Designing a minibinder against TusC

The target is the bacterial sulfurtransferase complex subunit TusC.

Target sequence: MSETVAVLMRKAPYGSVYTAEGFRSMMGIGVFELDISVVFVDDGVYALAKGQNPAALDMKPLGEGFPMLPDFGVTKFYVHEGSLQERGLTQDDLVMNVEMVDDTGVAHVLRSCGVVLPF

Starting minibinder sequence: SPSFRERFFRALARIAAIVMDLFYEPLKERGGKGLSPEDLREILKHVMYYVYRKIREALERGVFPEDLEDVVDPDELYRMFEELIRRYRR

Predicted complex (target, then binder):
Amino acid sequence: MSETVAVLMRKAPYGSVYTAEGFRSMMGIGVFELDISVVFVDDGVYALAKGQNPAALDMKPLGEGFPMLPDFGVTKFYVHEGSLQERGLTQDDLVMNVEMVDDTGVAHVLRSCGVVLPF
Amino acid sequence: SPSFRERFFRALARIAAIVMDLFYEPLKERGGKGLSPEDLREILKHVMYYVYRKIREALERGVFPEDLEDVVDPDELYRMFEELIRRYRR
């Protein structure tokens, strides 16, 4: 397959199933060699934050999983810089390296993809 | 329909998440001995292409699947996964 897909992560982890569903979805569809771009905005940025320990909530460690995604064909990760700033987070607070983008960058990535899957 | 492509990939992503939860996670936990990470990905690829075909068939009939059982018998899929595991573990 040669489709371009954006996975838009909007919801905070551990208060709903959306983050975990998004993570498992991108692992599963990554086997198809799709051109996948993962975009974190708003509360979705918390999915990548260090120190969000799911053990205190008796949940799976989602943060450990994201750095494994390149092995499943998912290699492009974008984080909305404004969303981090509003939440007092910086690149150093994240579990992996990502491309920081402003409002225009988020819009560009989403417009360049044929399908957007929001979570 | 104008959103056929979006509906297809949303169904695929949703059902992929279920497949990962029901099959990949237990397989990884049960011990990947005899199965490399590449073997696991190849097994998943076979399963996901089967599911992909079933989703496409459903959509061609005008059926919009929301769960795994809308497109496949979960027991059949489980047996397929176990058969693939046996083939790759040798």

All structures and outcomes here come from computation, and no affinity has been measured.

Problem: The starting design is the first baseline. What does R10K, in the binder's first helix, do?

Solution: Predicted binding is essentially unchanged. R10 only grazes target L117 and P118, and lysine grazes L117. Little seems to depend on this peripheral contact, and the baseline stays.

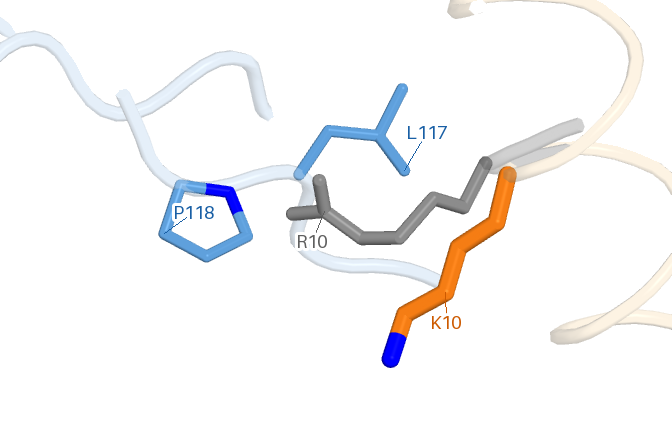
R10K beside target L117 and P118, with the old side chain gray, the new one orange and target residues blue. Each close-up shows one of several predicted models, with close polar atoms joined by dashes; the text counts only contacts that most of the models share.

Problem: What about R41E, in the binder's second helix?

Solution: This mutation is expected to hurt. R41 rests against target F72, whereas with glutamate the binder cannot be placed reliably. A negative charge may be unwelcome so near target D71. R41 is retained.

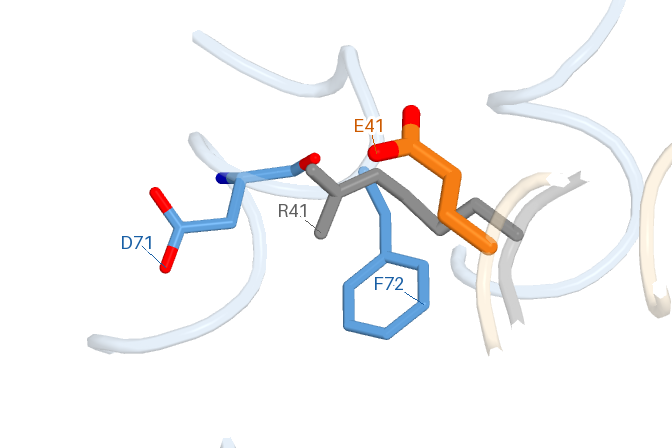
R41E with target D71 and F72.

Problem: How does A13S+R41E+Y49F fare, with mutations in both of those helices?

Solution: Predicted binding is greatly reduced. In the baseline, the backbone of A13 hydrogen-bonds to target S25, R41 meets target F72, and Y49 lies against target F32. The new design has no dependable binding arrangement and is dropped. R41E is unfavorable alone, but the further loss cannot be assigned to either companion.

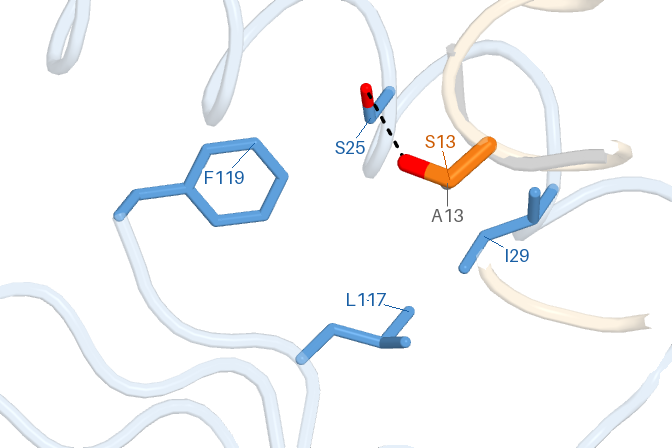
A13S with target S25, I29, L117 and F119.

Problem: Does E6I, early in the first helix, change anything?

Solution: It makes no real difference to predicted binding. E6 brushes the target strand at V115, V116 and L117. Isoleucine finds no lasting contact despite these hydrophobic neighbors, although binder K45 now touches target V31. The baseline stands.

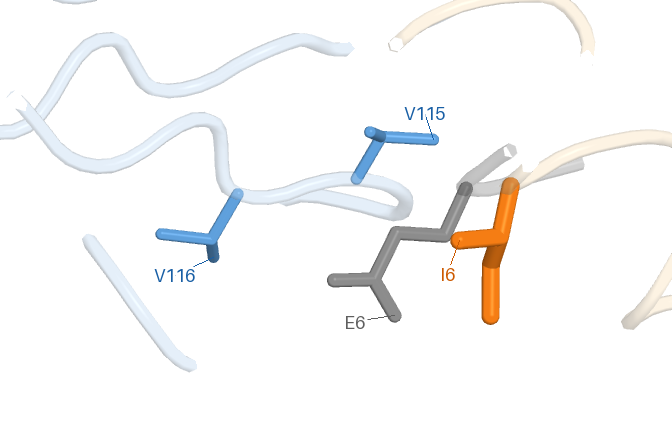
E6I with target V115 and V116.

Problem: What follows from K28M, farther along the first helix?

Solution: K28M is predicted to improve binding and enters the baseline. Neither side chain holds a steady target contact here, so the benefit may be indirect. Binder E25 gains a salt bridge to target R24, while K45 and M48 settle against target V31 and G28, respectively.

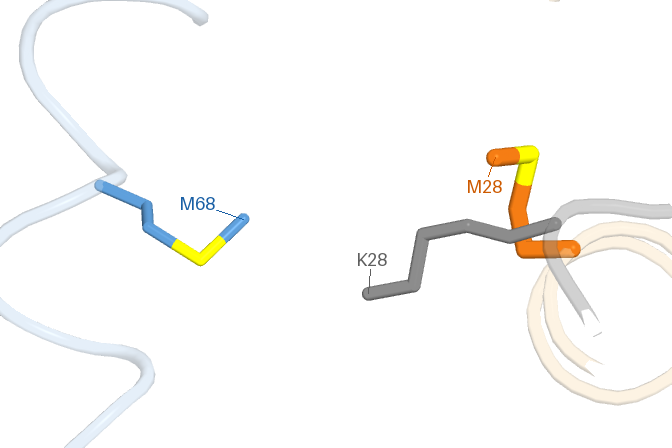
K28M near target M68.

Problem: How does L12M+D21S+K45Y compare with this baseline?

Solution: The combination is predicted to impair binding and is set aside. Methionine keeps leucine's contacts with target I29 and F32, and Y45 reaches target F32 as well as V31. Serine, however, barely reaches target R24, with which D21 forms a salt bridge. Losing that charge pair is a plausible cause, though no design isolates it.

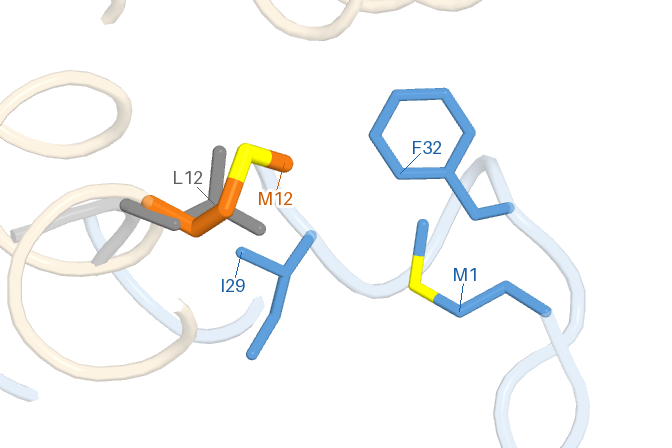
L12M with target M1, I29 and F32.

Problem: What does R10K do now that the binder carries M28?

Solution: Predicted binding stays about level. Arginine's contact with target P118 gives way to a faint touch on L117, and binder E29 meets target P61. Either positive side chain appears acceptable, and R10 remains.

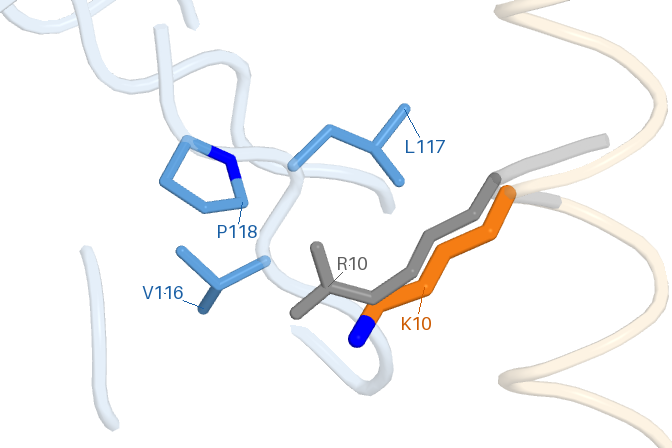
R10K with target V116, L117 and P118.

Problem: What is the effect of R5K, near the start of the first helix?

Solution: R5K is expected to help, and it is carried forward. Lysine preserves the salt bridge to target E3 and the packing on V115, but gives up arginine's contact and backbone hydrogen bond with target G114. Binder L12 gains target M1. The smaller charged group may let the helix sit better, though the contacts do not clearly explain the gain.

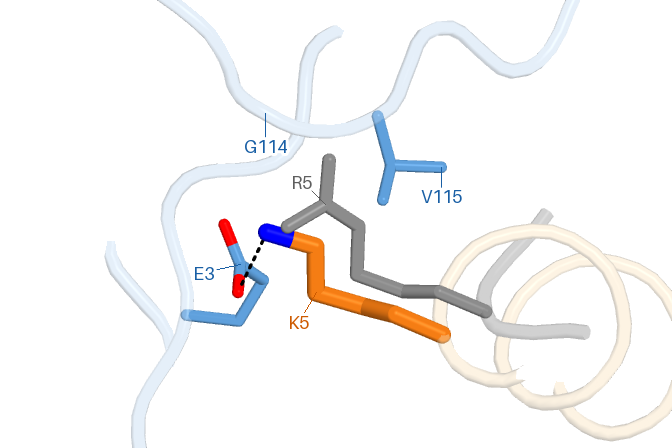
R5K with target E3, G114 and V115.

Problem: What happens with P37A+L44P+Y49L, all in the second helix?

Solution: Predicted binding drops sharply, so the baseline is kept. Position 37 has no steady contact either way, and L49 still meets target F32. L44 nestles among target M27, V31 and F72, and proline loses that packing. Binder Y24 picks up target M27 and F72, while L12 loses M1. Proline also disrupts helices, making L44P the likeliest cause, although it is not tested alone.

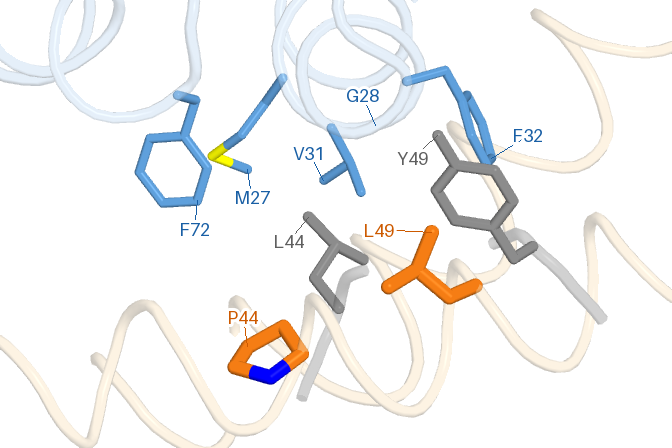
Y49L and L44P with target M27, G28, V31, F32 and F72.

Problem: How does E6Q affect the design?

Solution: Predicted binding is improved, and Q6 joins the baseline. E6 has no stable contact at this stage, but glutamine hydrogen-bonds to the backbone of target V116. Its amide can donate a hydrogen bond, which charged glutamate and isoleucine side chains cannot, and this probably suits the strand's edge.

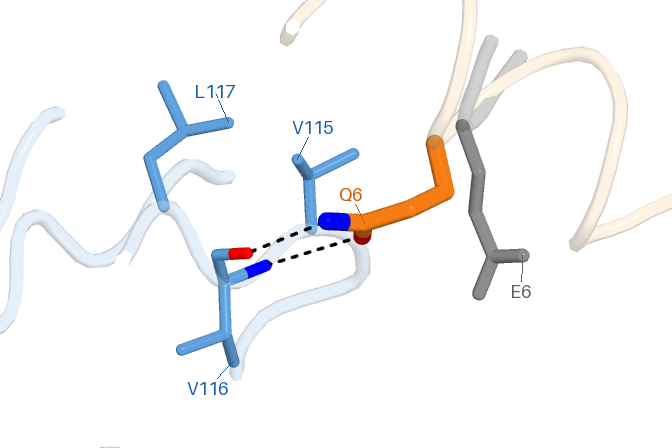
E6Q with target V115, V116 and L117.

Problem: What about F9L, one helical turn along?

Solution: This mutation is expected to hurt badly and is not kept. F9 lies among target M1, E3, V5, L34 and V115, and leucine no longer reaches M1 or V5. Binder Q6 and R41 also lose their hydrogen bonds to the backbones of target V116 and D71. New contacts, including binder R10 with target L117 and A17 with S25, evidently do not compensate. The pocket seems to need the larger ring.

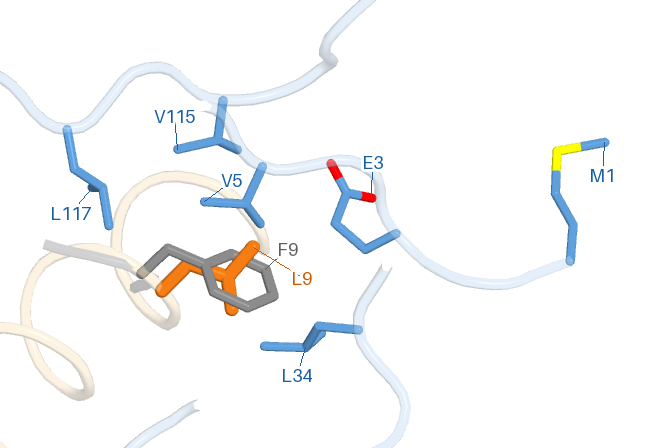
F9L with target M1, E3, V5, L34, V115 and L117.

Problem: What does the charge reversal E29R do in the first helix?

Solution: Predicted binding hardly moves. Glutamate skims target K60 and arginine skims target D58, so each finds an opposite charge but barely engages it. Binder Y24 gains target F72, and the baseline stays.

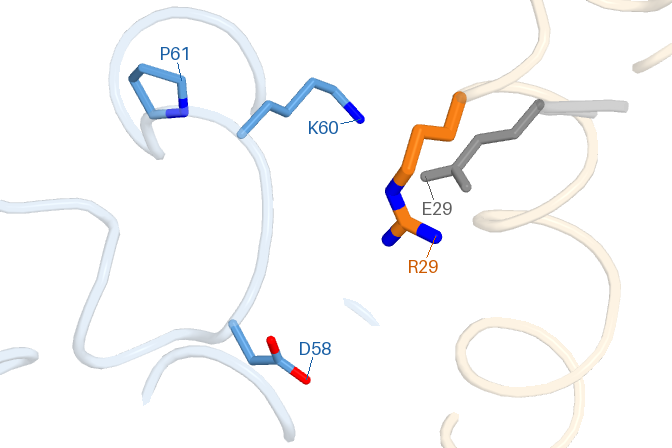
E29R with target D58, K60 and P61.

Problem: How does R41Y fare?

Solution: Binding is predicted to be much the same. Tyrosine gives up arginine's packing and backbone hydrogen bond with target D71, keeps F72 and adds V31. Binder Y24 also meets F72. The exchange seems even, suggesting that a positive charge is optional here. R41 stays.

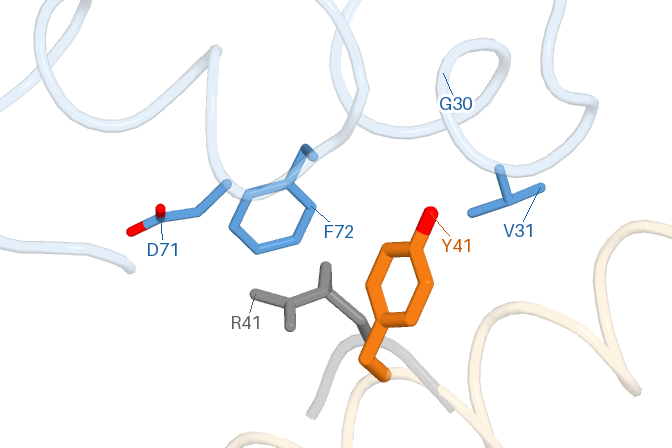
R41Y with target G30, V31, D71 and F72.

Problem: What comes of L12F+A13S+M20V, all in the first helix?

Solution: Together they are predicted to improve binding, and they form the new baseline. F12 covers the same target residues as leucine, M1, I29 and F32, and S13 keeps the backbone hydrogen bond to target S25. V20 retains target R24 and M27 but leaves G28. Binder A17, M28 and P37 gain target S25, F72 and D71, respectively, while E25 loses its salt bridge to R24. The helices may settle more snugly, but no single mutation can be credited.

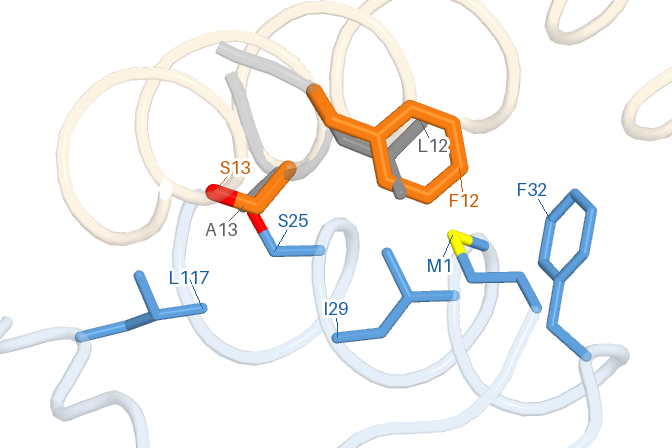
L12F and A13S with target M1, S25, I29, F32 and L117.

Problem: What does R41K do on this baseline?

Solution: Predicted binding is about unchanged, and arginine is retained. Lysine keeps target F72 and adds a hydrogen bond to the backbone of D71, while binder M28 loses F72. The gain and loss may offset each other.

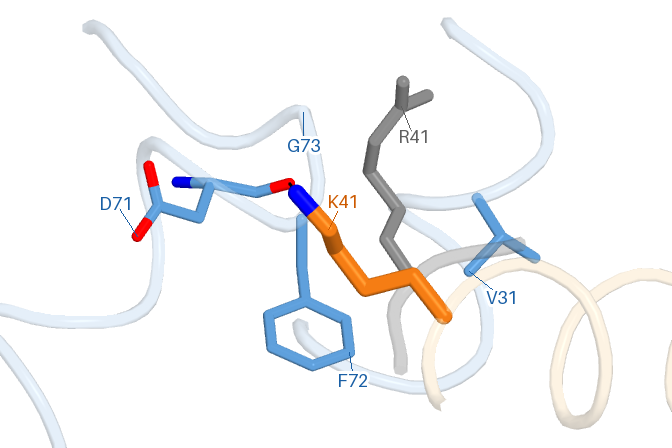
R41K with target V31, D71, F72 and G73.

Problem: And R41K+E60G+R90Q, which includes a second-helix glycine and a mutation at the binder's tail?

Solution: This design is expected to bind less well and is discarded. K41 still touches target F72, and positions 60 and 90 have no steady target contact before or after. Binder S13 gains a hydrogen bond to target S25, but M28 and P37 lose target F72 and D71. Since R41K alone is neutral, suspicion falls on the other mutations, perhaps glycine loosening the helix.

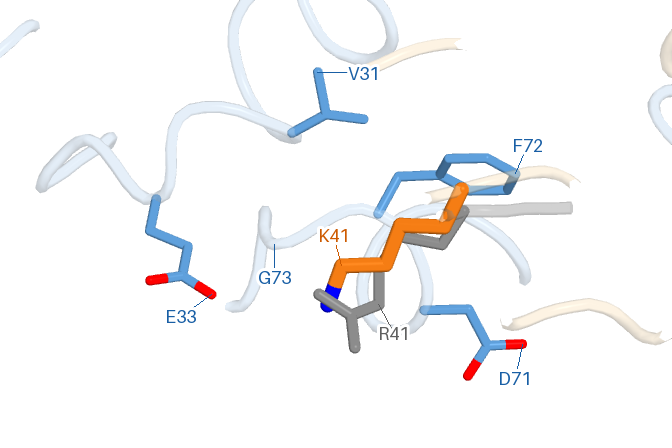
R41K with target V31, E33, D71, F72 and G73.

The best design carries R5K+Q6 in place of the original R5 and E6, written in full as R5K+E6Q+L12F+A13S+M20V+K28M. Its modelled interface is confident, and its predicted binding is far better than the starting design's.

Final sequence: SPSFKQRFFRAFSRIAAIVVDLFYEPLMERGGKGLSPEDLREILKHVMYYVYRKIREALERGVFPEDLEDVVDPDELYRMFEELIRRYRR

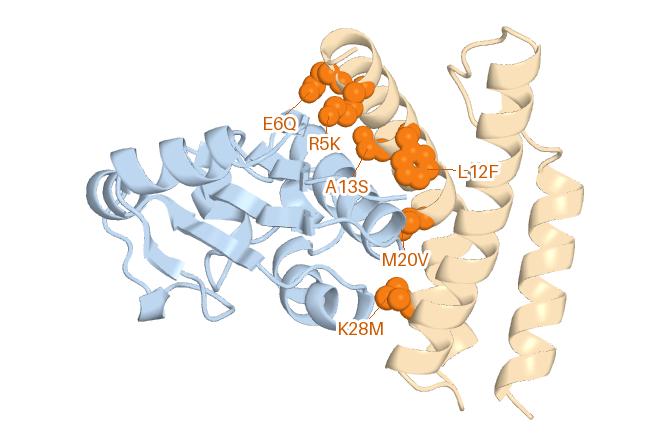
The final complex, with the target pale blue, the binder pale orange and side chains that differ from the start as orange spheres.

The predictions favor a hydrophobic center on the binder. Position 9 needs a large ring for the pocket around target M1, V5, L34 and V115. Binder F12, M48, Y49 and Y52 surround target F32, while M28 and L44 cover target M27 and F72. Compact residues at binder positions 13, 16, 17 and 20 lie along the target helix from R24 to G28.

Around that center, the predictions favor lysine at binder position 5 for target E3, glutamine at 6 for the backbone of target V116, and probably an acid at 21 for target R24. Position 41 accepts arginine, lysine or tyrosine against target F72, and positions 10 and 29 tolerate the swaps tried. They argue against shrinking F9 or placing glutamate at 41 and, less certainly, against proline or glycine within the second helix.